# A minibinder for a Rhizobiaceae DUF982 protein

The target was a DUF982 domain-containing protein from Rhizobiaceae.

Target sequence: MAPLFFDRAAYVRRTSSIEEIACLEEVFDFLDEWPEERRDLAYDTLHAACRKAANGSFPLEAIRRNFELFAKRAGLLVEIESVPRFGPRDRNRTVGN

Starting binder: SPEERERQRQIRETVAGLEKTKAEIEELLRELAEARRAGDKKRAKETHDQIQQLLLKFERLVRMLRNLGAKELAAKYKKELKELRERLREVLAQ

Folding the sequences together gives this model.
Amino acid sequence: MAPLFFDRAAYVRRTSSIEEIACLEEVFDFLDEWPEERRDLAYDTLHAACRKAANGSFPLEAIRRNFELFAKRAGLLVEIESVPRFGPRDRNRTVGN
Amino acid sequence: SPEERERQRQIRETVAGLEKTKAEIEELLRELAEARRAGDKKRAKETHDQIQQLLLKFERLVRMLRNLGAKELAAKYKKELKELRERLREVLAQ
């Protein structure tokens, strides 16, 4: 299945690097890597919403926002202004910069 | 078919890009370690920023492999991406 891309990417901090989460599949990948001992109600709620979005029954941009809230609670959310820019356009842009 | 030949060409180009980007990151990791040992904070910050940008490029190339249907290759390079991130962590912990 082709990935369902967000209008803009979310960014999360790993120990010493920043990761770009640009589509629903990448949210699933992030959740698959989440420690099992930390899979609480918030995890289950987001995961269930992602499955609904995959079936077209939940808005994709709501997943991005819910993922960002999840990441923020975990202390991992990076503001897009903090992400270094380098080289050519990233692929989630449609118009200039 | 022509479509399949084009897809395979795009896969080969993407893999070449991944290998080139990996080599660039590995070179910059050595440069980062040197800048840190020398106490050159400005060079270390600039090198770290460069590595971060190349890690994002690597990640986007992995995504491209997945989009081209090369799932086994994408999984291989996703693992390599995790290893490169860990190497960065180790250099910064020195």

All the structures and binding outcomes here came from computation, and none was measured.

## 1. R63H

With the first replacement, R63H in the binder's second helix, computed binding went down. Arg63 had rested against the target's Phe5 and Ala22, hydrogen-bonded to the backbone of Glu20, and formed salt bridges with Glu20 and Glu26. The variant could not be placed reliably, but histidine, shorter and mostly neutral, probably could not serve those glutamates.

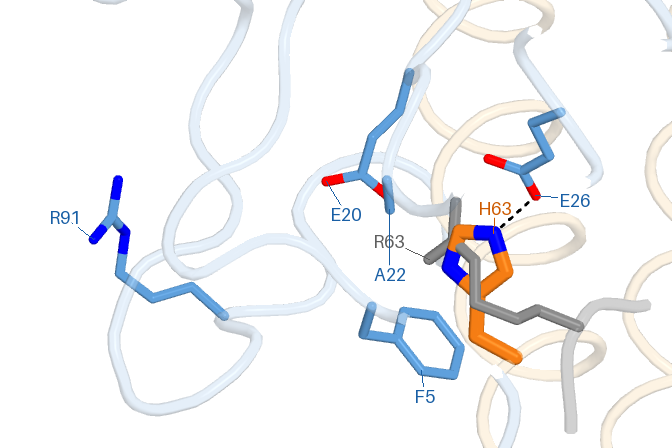
R63H, with the old side chain in gray, the new one in orange, and target residues including Phe5, Glu20, Ala22 and Glu26 in blue. Throughout, dashed lines are the polar contacts of just the one model drawn; the description keeps to bonds found in a majority of the models.

## 2. R85A

Over on the third helix, R85A sent computed binding far down. The binder's Arg85 had lain against the target's Glu19 and paired with its charge. Alanine has neither the reach nor the charge for that, which may be why no dependable bound arrangement emerged.

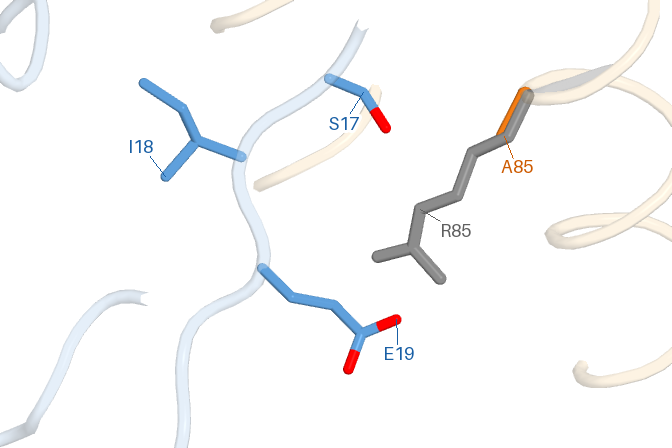
R85A laid onto the earlier design's pose, near target Ser17, Ile18 and Glu19.

## 3. H48L and Q53D

This step combined H48L and Q53D in the second helix, and computed binding fell. His48 had hydrogen-bonded to the backbone of target Ser16, while Gln53 had touched target Pro84 and Phe86. Leucine's side chain cannot make that bond, and aspartate brings charge to nonpolar neighbours. With the resulting complex uncertain, either replacement could have been responsible.

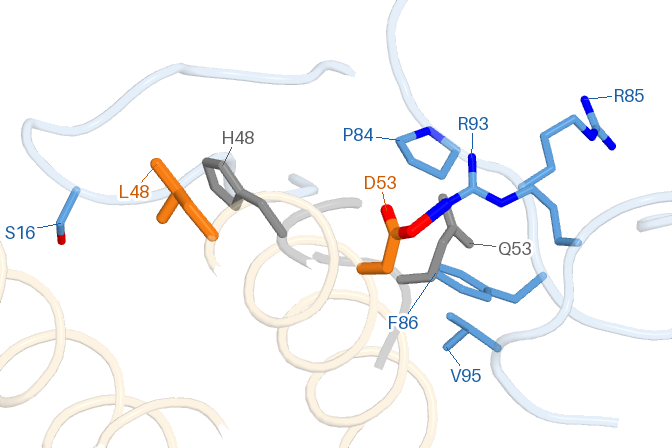
H48L and Q53D, with target residues including Ser16, Pro84, Arg85 and Phe86.

## 4. R63K

What about lysine at binder position 63? R63K also took computed binding down, and left the binder's placement in doubt. The positive charge was still there, so the contacts with target Phe5, Glu20 and Glu26 probably depended on arginine's longer reach or its flat, hydrogen-bonding guanidinium group.

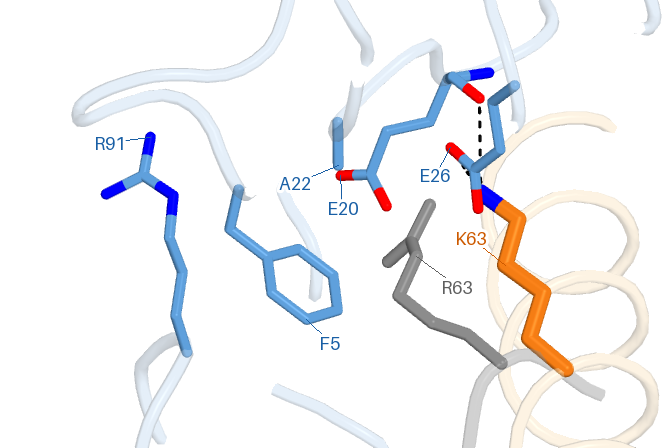
R63K among target residues including Phe5, Glu20, Ala22 and Glu26.

## 5. Q53E

Computed binding held about level with Q53E. Like the glutamine before it, the glutamate touched target Pro84, but it traded Phe86 for the target's own Arg85. An acid beside an arginine sounds attractive, yet no salt bridge appeared, and the starting binder remained the best design so far.

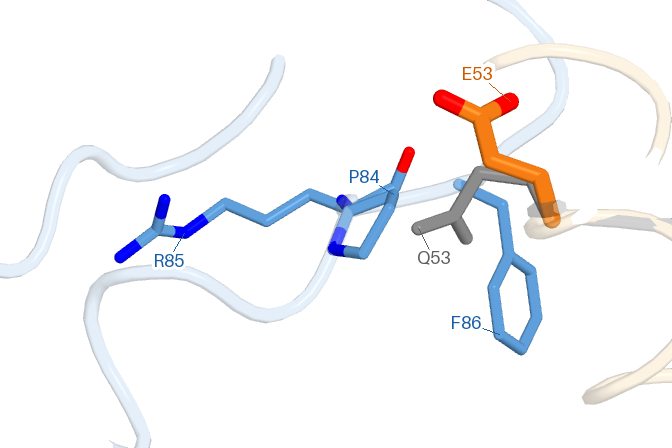
Q53E beside target Pro84, Arg85 and Phe86.

## 6. Q53M and R60E

Next came Q53M with R60E, both in the second helix, and computed binding dropped. Binder Arg60 had formed a salt bridge with target Glu20, so reversing its charge plausibly set one acid against another. There was no trustworthy complex to inspect, though, and the methionine, replacing a contact with target Pro84 and Phe86, may have contributed.

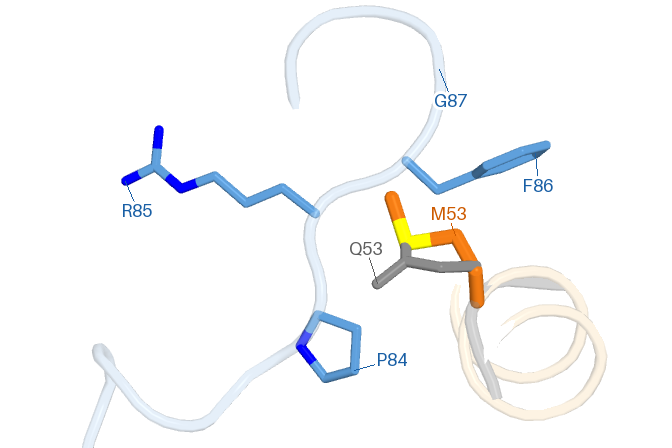
Q53M laid onto the earlier design's pose, with target Pro84, Arg85, Phe86 and Gly87.

## 7. Q53L and R89Q

Together, Q53L and R89Q left computed binding essentially unchanged, and neither was kept. The leucine retained contact with target Pro84 and Phe86 and added target Arg85. Near the end of the binder's third helix, Gln89 leaned on target Thr15 as arginine had, suggesting that a positive charge was dispensable there.

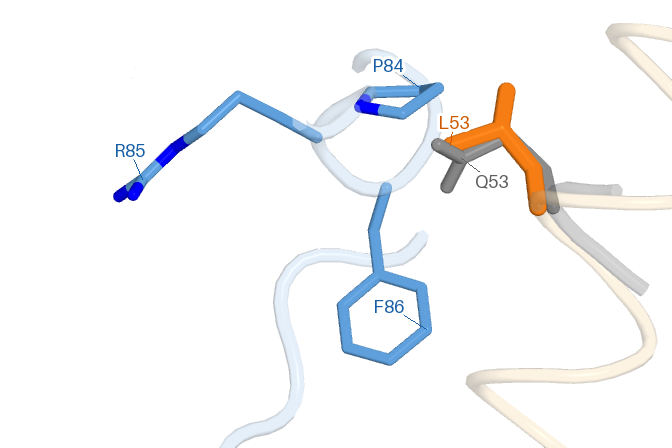
Q53L next to target Pro84, Arg85 and Phe86.

## 8. R89D

With R89D, computed binding went up sharply. Arg89 had simply touched target Thr15. Aspartate kept that contact and added hydrogen bonds to the backbone and side chain of target Ser16. A short carboxylate is well suited to accepting bonds from a loop's backbone amide and a serine hydroxyl, which likely explained the gain.

Elsewhere, binder Gln53 lost touch with target Pro84, and binder Arg85 lost its salt bridge to target Glu19. Even so, this became the best design so far, and Asp89 was carried forward.

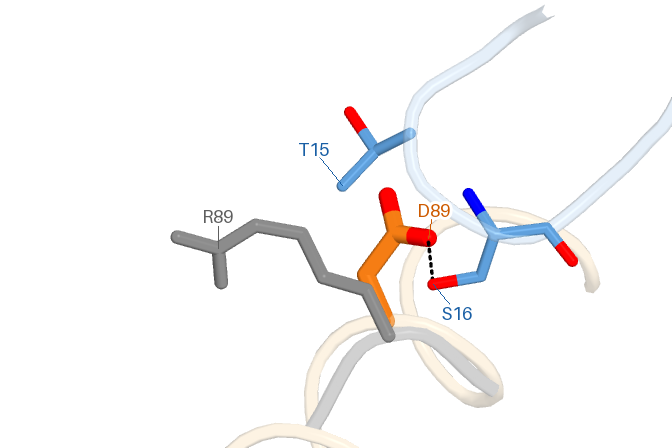
R89D with target Thr15 and Ser16.

## 9. Q52M

On that new background, Q52M made little difference to computed binding and was set aside. Gln52, in the second helix, had nestled against target Ser17 and Ile18 and hydrogen-bonded to the Ile18 backbone. Methionine kept only the Ser17 contact, and binder Arg66 lost its salt bridge to target Asp29. Apparently the design could manage without those interactions.

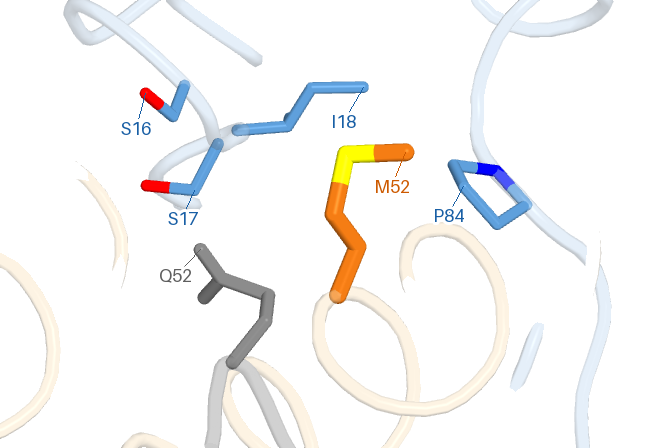
Q52M near target Ser16, Ser17, Ile18 and Pro84.

## 10. Q52H

At the same position, Q52H drove computed binding steeply down. Histidine, too, touched only target Ser17, so losing Ile18 could not by itself account for the difference from methionine. This time binder Asp89 also lost its hydrogen bond to the backbone of target Ser16. Perhaps the rigid ring sat awkwardly against that loop, but the contacts did not settle the cause.

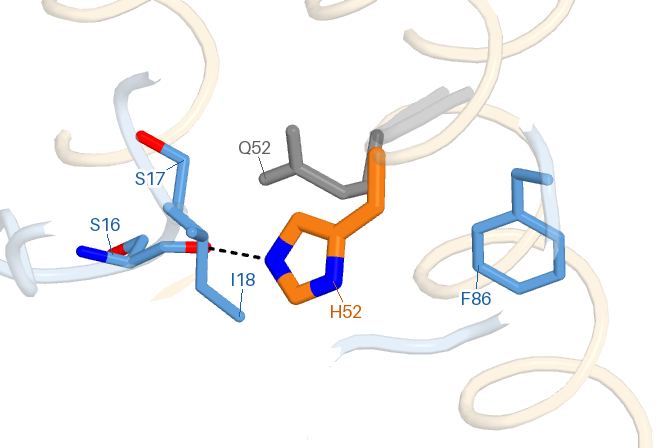
Q52H near target Ser16, Ser17, Ile18 and Phe86.

## 11. N67V

Computed binding rose with N67V, at the end of the second helix. Both asparagine and valine lay against target Phe5, so the likely difference was the character of the contact: a nonpolar side chain suits an aromatic ring and avoids the cost of burying a polar amide. Val67 joined Asp89 in the best design so far.

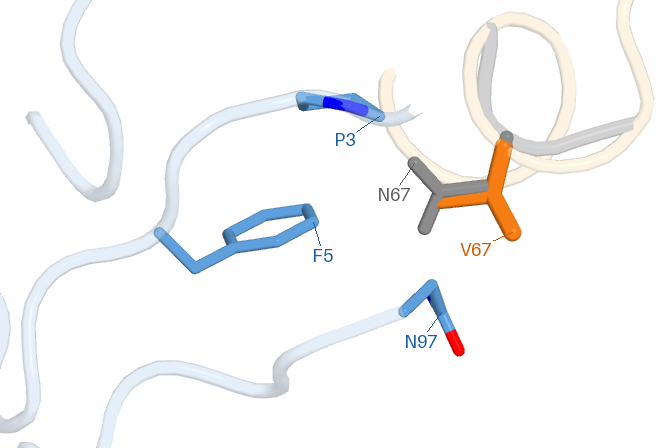
N67V, with the old binder laid onto the new pose, beside target Pro3, Phe5 and Asn97.

## 12. L56V

The replacement L56V, midway along the second helix, brought computed binding down. Leu56 had only grazed target Ile18, Glu20 and Pro84, whereas valine settled against Phe86. Meanwhile, binder Glu59 came near the like charge of target Glu20 and moved away from Glu26, and binder Lys78 stopped leaning on target Asp29. Those shifts suggested a small repositioning, without clearly explaining the loss. Leucine stayed.

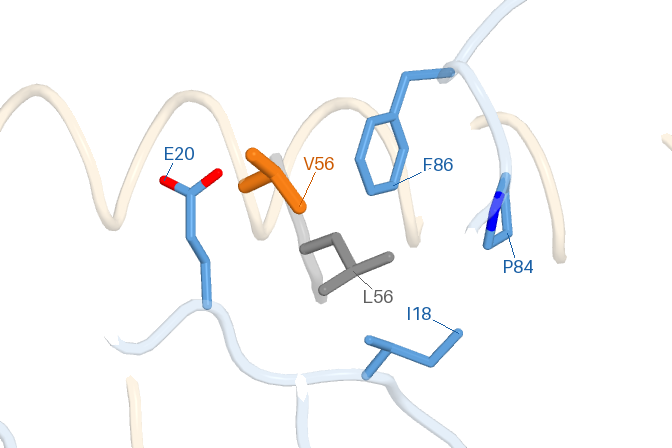
L56V with target Ile18, Glu20, Pro84 and Phe86.

## 13. R60K and R85D

When R60K was paired with R85D, computed binding went a long way down. Binder Arg60 had been bridging to target Glu20, and binder Arg85 had rested on target Glu19, close to target Arg14. The variant had no convincing bound position. Aspartate facing Glu19 was the natural suspect, since lysine preserved the charge at position 60, but this step did not separate the two.

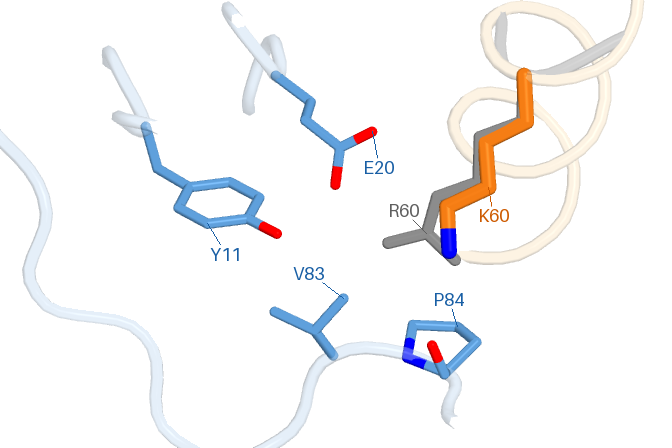
R60K laid onto the earlier design's pose, with target Tyr11, Glu20, Val83 and Pro84.

## 14. R85M

On its own, R85M made computed binding plunge, and the binder again could not be placed with confidence. Remember that binder Arg85 had no salt bridge to target Glu19 at this stage, and sat near the like charge of target Arg14. Still, a long neutral side chain could not stand in for it. Taken with the alanine and aspartate variants, this suggested that positive charge near Glu19 mattered even without a close pairing.

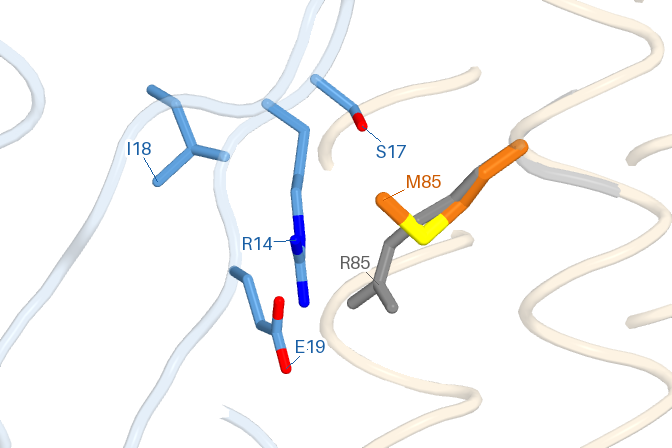
R85M laid onto the earlier design's pose, with target Arg14, Ser17, Ile18 and Glu19.

## 15. E59N and K71R

This step made E59N in the second helix and K71R in the third, and computed binding went up. Glu59 had hydrogen-bonded to the backbone of target Glu20 while holding a negative charge near target Glu19 and Glu26. Asparagine kept the bond without the charge, though it no longer packed against Glu20. Lys71 had lacked a steady partner, whereas arginine formed a salt bridge with target Glu25.

Binder Lys78 and Arg85 also gained salt bridges to target Glu19, while binder Arg63 lost contact with target Ala22 and binder Arg66 lost its bridge to target Glu26. Less repulsion, added attraction or both could have produced the rise, and both replacements were kept.

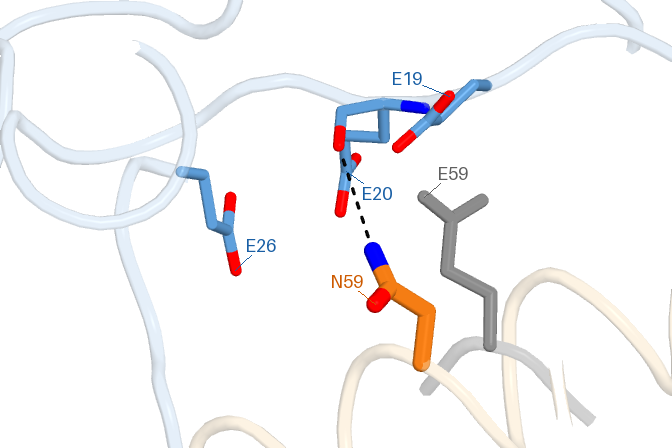
E59N beside target Glu19, Glu20 and Glu26.

## 16. Q52V and L56V

With Q52V and L56V together, computed binding stayed about where it was, and neither was adopted. Val52 touched target Ser17 but gave up glutamine's contacts with Ile18. Val56 sat against target Glu20 and Phe86, where leucine had only brushed Ile18 and Glu20.

Notice that binder Asp89 lost its bond to the backbone of target Ser16, as in step 10, so that loss alone was unlikely to explain the histidine result. Why L56V was tolerated here, but not in step 12, was unclear from the contacts.

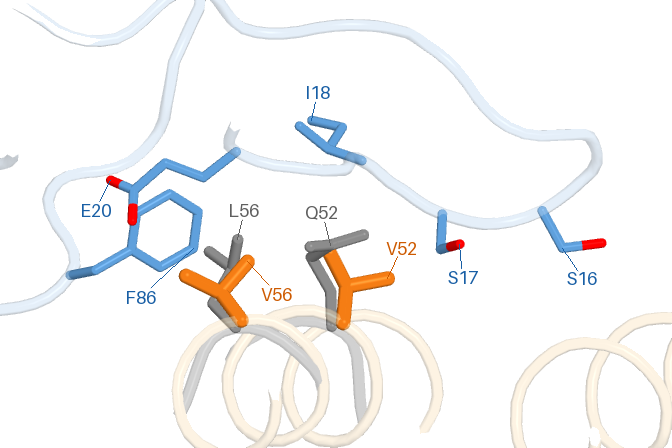
Q52V and L56V with target Ser16, Ser17, Ile18, Glu20 and Phe86.

## The best design and what the target wanted

The best design overall came from step 15 and carried E59N, N67V, K71R and R89D. Its computed binding was far above that of the start, and its interface was predicted with confidence.

Final binder: SPEERERQRQIRETVAGLEKTKAEIEELLRELAEARRAGDKKRAKETHDQIQQLLLKFNRLVRMLRVLGARELAAKYKKELKELRERLDEVLAQ

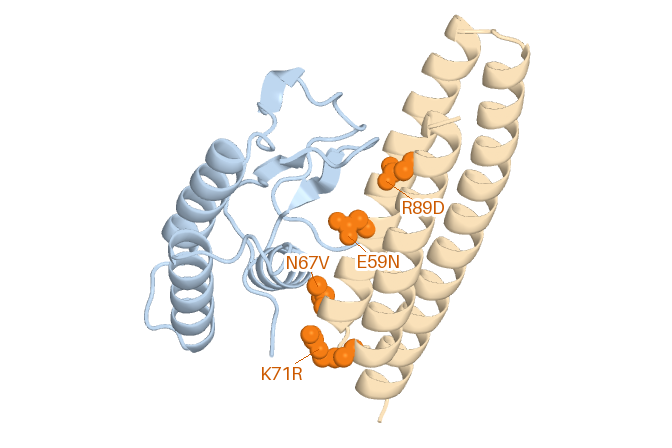
The whole final complex, with the target in pale blue, the binder in pale orange, and side chains that differ from the start as orange spheres.

So what did this target want? The predictions favored positive side chains facing its acidic surface, above all arginine at binder position 85, against target Glu19, and at 63, against target Phe5, Glu20 and Glu26. Binder Arg60, Arg66, Arg71 and Lys78 extended that network across target Glu19, Glu20, Glu25 and Asp29. A neutral hydrogen-bonding residue at binder position 59 fitted the pattern, although it was tested only alongside Arg71.

At the two ends of the interface, the predictions favored different chemistry: aspartate at binder position 89 to hydrogen-bond with target Ser16, and nonpolar valine at 67 against target Pro3 and Phe5. Binder position 53 tolerated some variation, as did 52.

They argued against replacing the binder's Arg63 or Arg85, against histidine at 52, and against valine at 56 on its own. More tentatively, because the evidence came from paired replacements, they also disfavored an acid at binder position 60 and the loss of the hydrogen-bonding His48.